Minibinder substitutions against a bacterial cupin domain protein

The target was a bacterial Cupin 2 conserved barrel domain-containing protein.

Target sequence: MVDEAADPKGNPIGTELVYEDDSVRVWRIELAPGETAGWHTHYLDYTTVVVEGDLVERPNADGTVDRIEVTPGAIMRWNQGTLRHALRNIGSKTFRNVIVEVKGRRTGAREAPAGA

Starting binder sequence: MIIETFFGNYKIKIYSDPEIRAVIVLIEINGKNRALGYYVDPDGDFYFEFFKDATEEVAEKYLEKFR

Backbone model:
Amino acid sequence: MVDEAADPKGNPIGTELVYEDDSVRVWRIELAPGETAGWHTHYLDYTTVVVEGDLVERPNADGTVDRIEVTPGAIMRWNQGTLRHALRNIGSKTFRNVIVEVKGRRTGAREAPAGA
Amino acid sequence: MIIETFFGNYKIKIYSDPEIRAVIVLIEINGKNRALGYYVDPDGDFYFEFFKDATEEVAEKYLEKFR
């Protein structure tokens, strides 16, 4: 196709929706070693917690690629700005991540500690 | 409301009160809970707080402080 997973038609941000209400949406993503989550777009602010994994590769829309060593229990927060990327599990462990999207307007309240 | 589910061998518990728009998510990792708390105030502004070694008591207290 001309565009990889056009923004409105992109893949879900996770492999399974766990919970949703008017304020938050909780997803999980599970990738076996070698698996790839297709290109997807984040429109909401979100936080992730790594449950399991070792090494992932994250291609970004701008052509850059991040290689990320993941630590179980790590909490990460990304500000949205229409963030679009794919994700590849290039490690030897199953990658399990919990994603919490926030539906409210951001105020800059206390944020997740870096590196916990 | 309390939702409990598993993610592989890891337990996820979600404590929520949609009337006050507060949610805290507990995730058991290596015998310890990480907790991610979220609150959206009446003006629609969101706040969050994270805990490394949360208990269920922490989760219940988190919800109570916005009531």

All structures and statements about binding here come from computation, not experiment.

1. The binder received Phe7Gln and Asn30Ala. Its Phe7 had reached from a loop to target Arg28, Ile29, Glu30, Val51, Arg96, Asn97 and Val98, while its Asn30 only grazed target Pro72. Predicted affinity fell sharply, and the candidate could not be placed reliably on the target. Losing the well-packed ring was the likelier cause, though the substitutions were not separated.

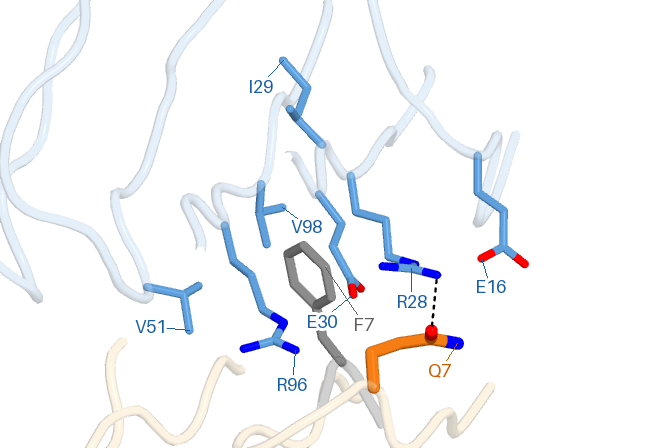
Phe7Gln near target Arg28, Val51, Arg96 and Val98, with the old side chain gray, the new one orange and target residues blue. In every panel, a dashed line is a polar contact in that particular model; only those that persist from model to model count as bonds in the text.

2. Phe6Tyr and Phe48Tyr each added a hydroxyl to the starting binder. Its Phe6 had made a backbone hydrogen bond to target Arg28, and its Phe48 had rested on target Arg77, Arg110 and Glu111. Predicted binding was stronger, making this the best design so far. Binder Tyr6 kept its bond, while Tyr48 added packing on target Ala109 and backbone hydrogen bonds with target Arg110 and Ala112. Better pairing with this stretch of the target may explain the gain, but neither substitution was tested alone.

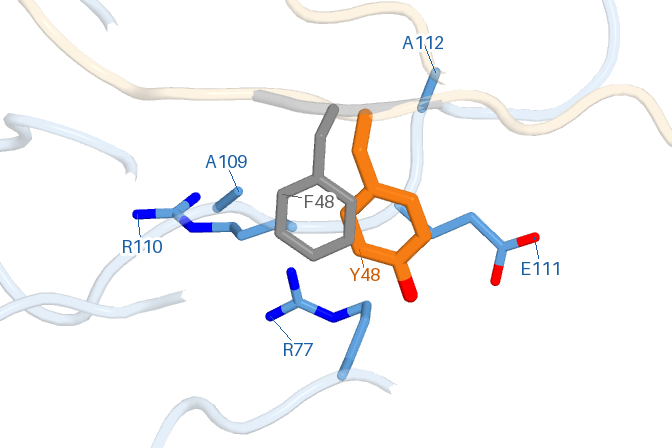
Phe48Tyr with target Arg77 and Ala109 through Ala112.

3. Ser16Gly and Val40Tyr were applied to candidate 2. Binder Ser16 had hydrogen-bonded to and packed against target Tyr19, and binder Val40 had touched target Ser23. The result was a large predicted loss, with no dependable binding arrangement. Glycine removes the hydroxyl and can loosen a strand, while tyrosine needs far more room than valine, so either could have been responsible.

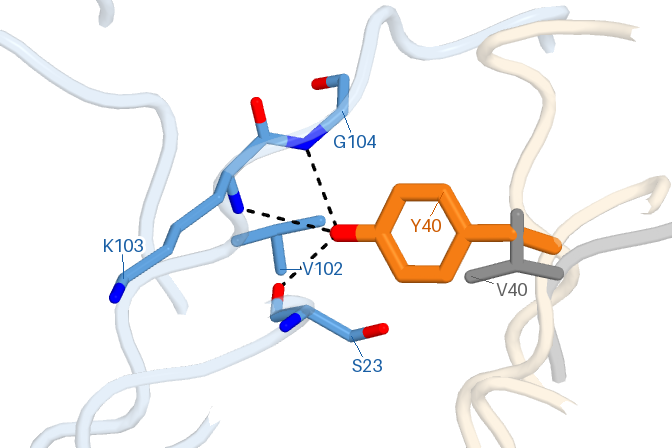
Val40Tyr beside target Ser23, Val102, Lys103 and Gly104.

4. Phe46Leu and Tyr48Asn removed two rings from one binder strand. Phe46 had covered target Val102, Gly104 and Ala109, and Tyr48 had lain along target Arg77 and Ala109 through Ala112. The modelled interaction got much weaker, and the binder's position became uncertain. The smaller side chains probably could not cover the same surface.

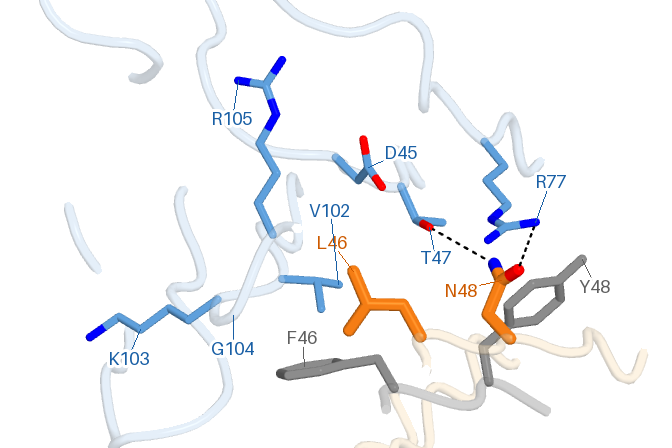
Phe46Leu and Tyr48Asn near target Asp45, Thr47, Arg77, Val102 and Arg105.

5. Arg21Glu and Glu49Arg reversed two binder charges. Arg21 had brushed target Ser23, and Glu49 had packed on target Ala112. Predicted affinity fell steeply. Binder Glu21 and Arg49 kept those contacts, and Arg49 added a hydrogen bond to the backbone of target Pro113. Elsewhere, binder Arg34 lost its packing on target Val49 and its bond to target Gly73, and binder Phe46 left target Gly104. These losses may have outweighed the new bond.

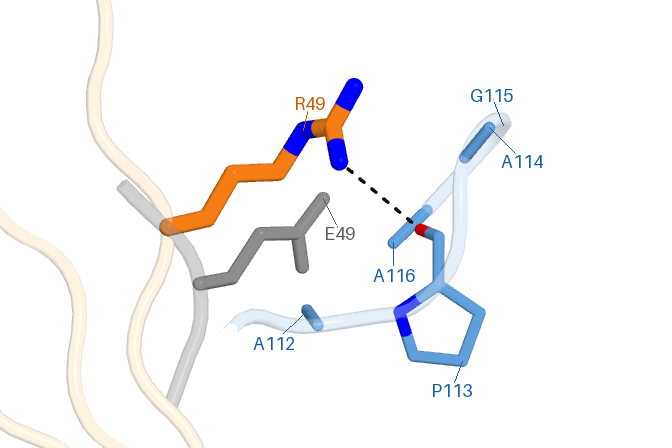
Glu49Arg alongside target Ala112 through Ala116.

6. This candidate combined Phe7Met and Tyr48Trp. Binder Phe7 had occupied the patch around target Val51 and Val98, and binder Tyr48 had packed on target Arg77 and paired with the backbone of target Arg110 and Ala112. Predicted binding was far weaker, and no trustworthy complex emerged. Flexible methionine may have replaced a flat ring poorly, or tryptophan may have been too bulky.

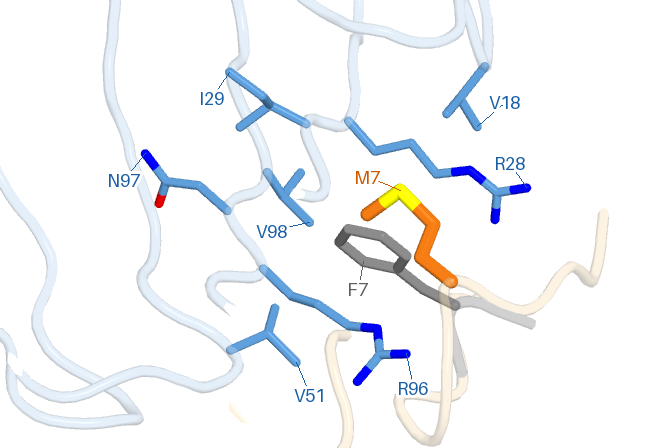
Phe7Met, laid onto the earlier design's pose, among target Val18, Arg28, Val51, Arg96 and Val98.

7. Phe7Tyr was made alone, on the binder ring that contacted target Arg28 through Glu30, Val51 and Arg96 through Val98. A large predicted loss followed, with no reliable placement. One added hydroxyl was enough, suggesting that the site lacked room or a polar partner for it. Together with the glutamine and methionine candidates, this pointed to a close fit for phenylalanine.

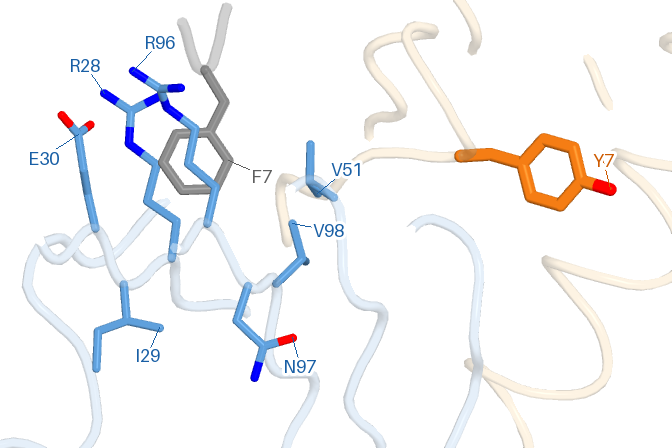
Phe7Tyr, laid onto the earlier design's pose, with target Arg28, Glu30, Val51, Arg96 and Val98.

8. Phe46Tyr was made alone, on the binder ring that lay against target Val102, Gly104 and Ala109. Predicted affinity rose, and this candidate replaced candidate 2 as the best design so far. Binder Tyr46 hydrogen-bonded to target Asp45 and Arg77, packed on target Asp45, Val102 and Gly104 through Arg106, and made backbone hydrogen bonds with target Arg105 and Thr107. The hydroxyl probably helped because it found charged partners while the ring kept its nonpolar contact.

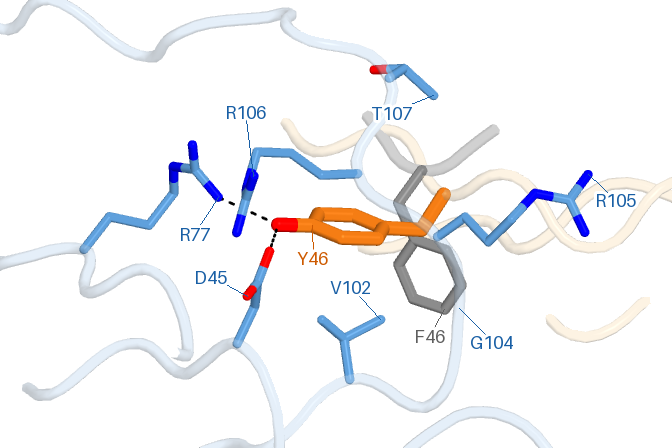
Phe46Tyr with target Asp45, Arg77, Val102 and Gly104 through Thr107.

9. Asp45Gln neutralized a binder residue in candidate 8 that had formed a salt bridge with target Arg105 and packed on target Thr107. Predicted binding was essentially unchanged, and the substitution was not kept. Binder Gln45 still touched Thr107 but lost the salt bridge. That charge pair apparently contributed little, as is common when water competes for the charges.

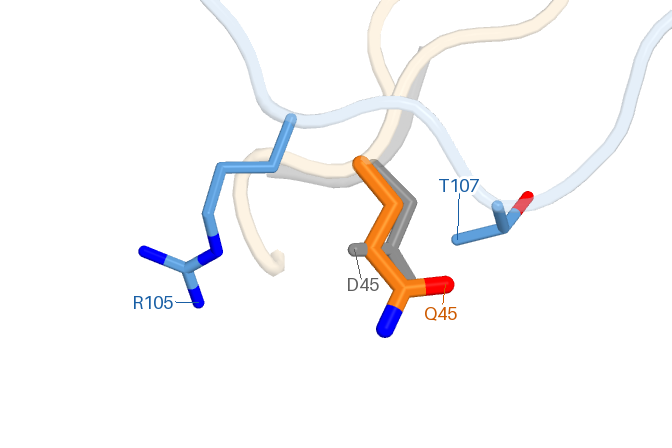
Asp45Gln next to target Arg105 and Thr107.

10. The binder received Val40Pro and Lys52Phe. Its Val40 had touched target Ser23, whereas its Lys52 had no lasting target contact. The modelled interaction got much weaker. The binder shifted, with Pro40 off the target, Phe52 on target Ala112 and Tyr47 reaching target Ser23 and Val102. Binder Ser16 lost its packing on target Tyr19, as did binder Arg34 on target Gly73. Proline lacks a backbone NH and may have distorted its strand, though its effect was not isolated.

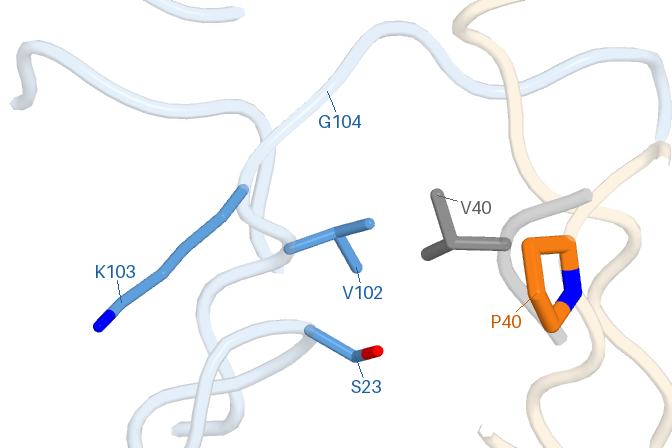
Val40Pro near target Ser23, Val102, Lys103 and Gly104.

11. Phe7Gln was paired with Asp45Glu. Binder Phe7 had packed around target Val51 and Val98, and binder Asp45 had bridged to target Arg105 and touched target Thr107. Predicted affinity fell sharply, leaving the binding arrangement in doubt. Glutamate keeps the charge and position 45 had tolerated glutamine, so losing Phe7 was the more plausible cause.

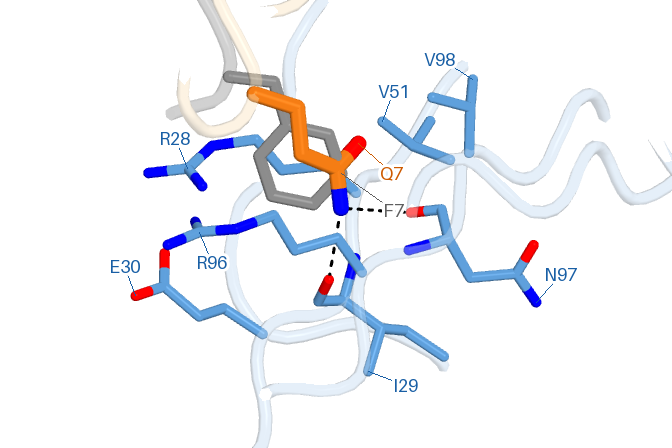
Phe7Gln among target Arg28 through Glu30, Val51 and Arg96 through Val98.

12. Arg21Ser and Tyr47Asn shortened two binder side chains, which had packed on target Ser23 and Thr107, respectively. The predicted loss was large. Binder Ser21 only skimmed Ser23, Asn47 made no persistent contact, and the binder moved. Distant contacts also disappeared, including the bond from binder Arg34 to target Gly73. The longer side chains may have helped seat the binder, but their shares could not be separated.

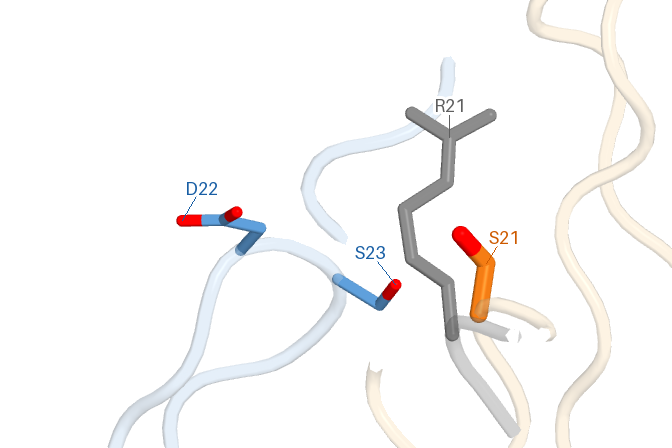
Arg21Ser beside target Asp22 and Ser23.

13. Ile27Leu and Phe50Arg came together. Binder Ile27 had sat on target Val49 and Val98, and binder Phe50 on target Thr47, Ile75, Arg77 and Glu111. Predicted binding was much weaker, with no convincing placement. Arginine would bring a positive charge near target Ile75 and Arg77, a likely mismatch, although leucine's different branching could also have disturbed the valine contacts.

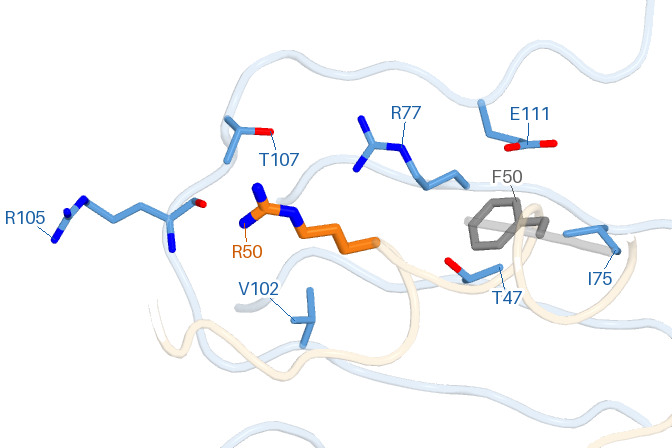
Phe50Arg, laid onto the earlier design's pose, near target Thr47, Ile75, Arg77 and Glu111.

14. Phe50Ile alone replaced the binder ring that touched target Thr47, Ile75, Arg77 and Glu111. Predicted affinity held about level, and candidate 8 remained the best design so far. Binder Ile50 retained only Ile75 and Arg77, while binder Ile29 gained packing on target Val51 and Gly73. A nonpolar side chain appeared sufficient at position 50, even without a ring.

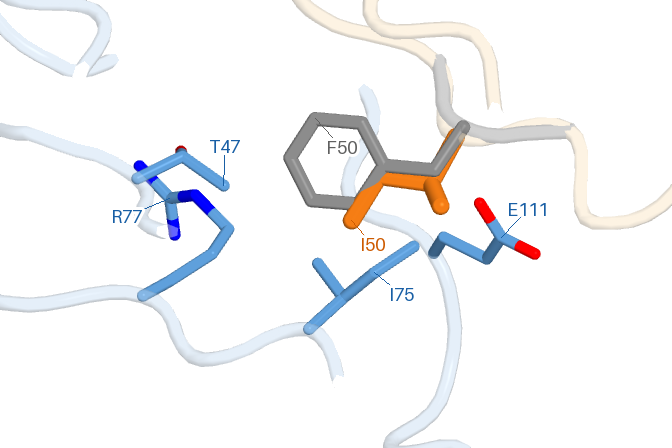
Phe50Ile with target Thr47, Ile75, Arg77 and Glu111.

15. Tyr10Trp and Tyr46His exchanged two binder rings. Tyr10 had packed on target Val51 and Glu52, and Tyr46 had bonded to target Asp45 and Arg77 while lying along the target's Arg105 loop. The modelled interaction got far weaker. Binder Trp10 kept only Val51. Binder His46 held Val102, Arg105 and Arg106 but lost the bonds to Asp45 and Arg77, and binder Tyr48 also lost a bond to Arg77. Histidine was probably too short to reach those partners, though tryptophan may have contributed.

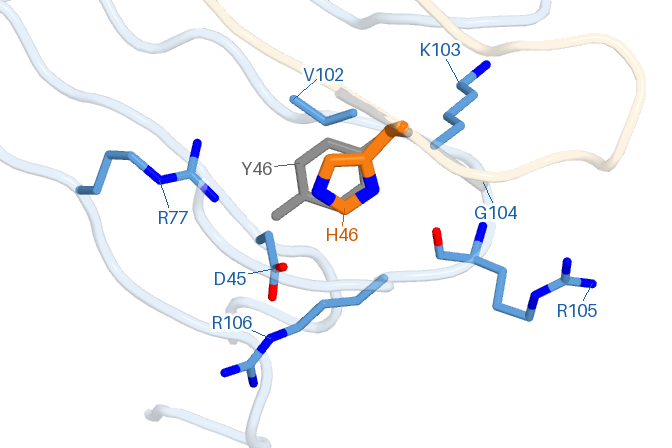
Tyr46His near target Asp45, Arg77 and Val102 through Arg106.

16. The binder received Glu4Lys and Tyr10Pro. Its Glu4 had no consistent target contact, and its Tyr10 had rested on target Val51 and Glu52. A predicted gain made this the best design so far. Binder Lys4 packed on target Tyr19, which binder Met1 and Ile3 left, and Pro10 packed on target Val51 and Val98. Binder Tyr6 gave up its bond to target Arg28 and joined Ile12 on target Val18, while binder Asn9 reached target Arg96. Proline may have reshaped the loop to suit the valines, but credit belonged to the pair.

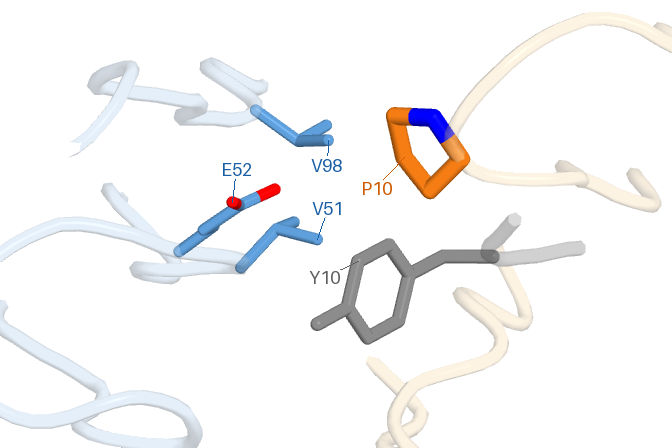
Tyr10Pro with target Val51, Glu52 and Val98.

Candidate 16 was the best overall, carrying Glu4Lys, Phe6Tyr, Tyr10Pro, Phe46Tyr and Phe48Tyr. Its predicted binding was far stronger than that of the starting design, and its interface was modelled with confidence.

Final binder sequence: MIIKTYFGNPKIKIYSDPEIRAVIVLIEINGKNRALGYYVDPDGDYYYEFFKDATEEVAEKYLEKFR

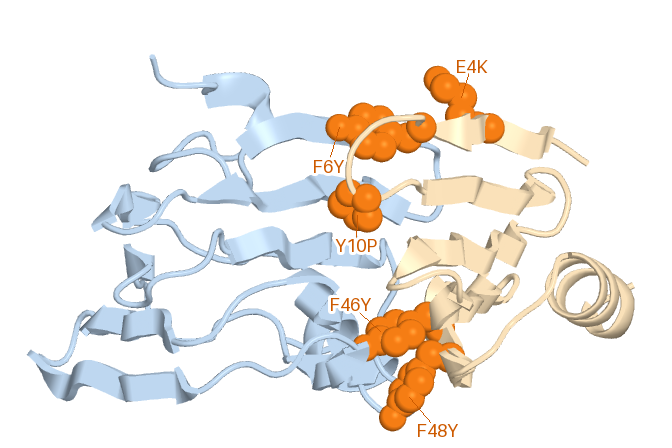
The final complex, with the target pale blue, the binder pale orange and side chains that differ from the start as orange spheres.

The predictions favored nonpolar coverage of the target's strands. Binder Pro10, Ile12, Val23, Val25, Ile27, Ile29 and Leu36 covered target Val18, Val24, Val49, Val51, Ile75, Val98 and Val100, while binder Lys4 and Ile14 met target Tyr19. Binder position 50, on target Ile75 and Arg77, accepted either phenylalanine or isoleucine.

Around that surface, they favored polar groups with partners in reach. The clearest case was binder Tyr46, bonded to target Asp45 and Arg77 and paired with the backbone of target Arg105. Binder Tyr48 packed on target Arg77, Tyr38 bonded to target Thr47, and Arg21 and Arg34 bonded to the target's backbone. The charge on binder Asp45 appeared dispensable.

Every candidate that replaced binder Phe7 brought a large predicted loss, although that residue was not among the final design's contacts after Glu4Lys and Tyr10Pro. The predictions also disfavored shrinking binder positions 21, 46, 47 or 48, placing glycine at 16, proline or tyrosine at 40, or arginine at 50, and reversing the charges at 21 and 49. Those warnings were less certain, because each came from paired substitutions.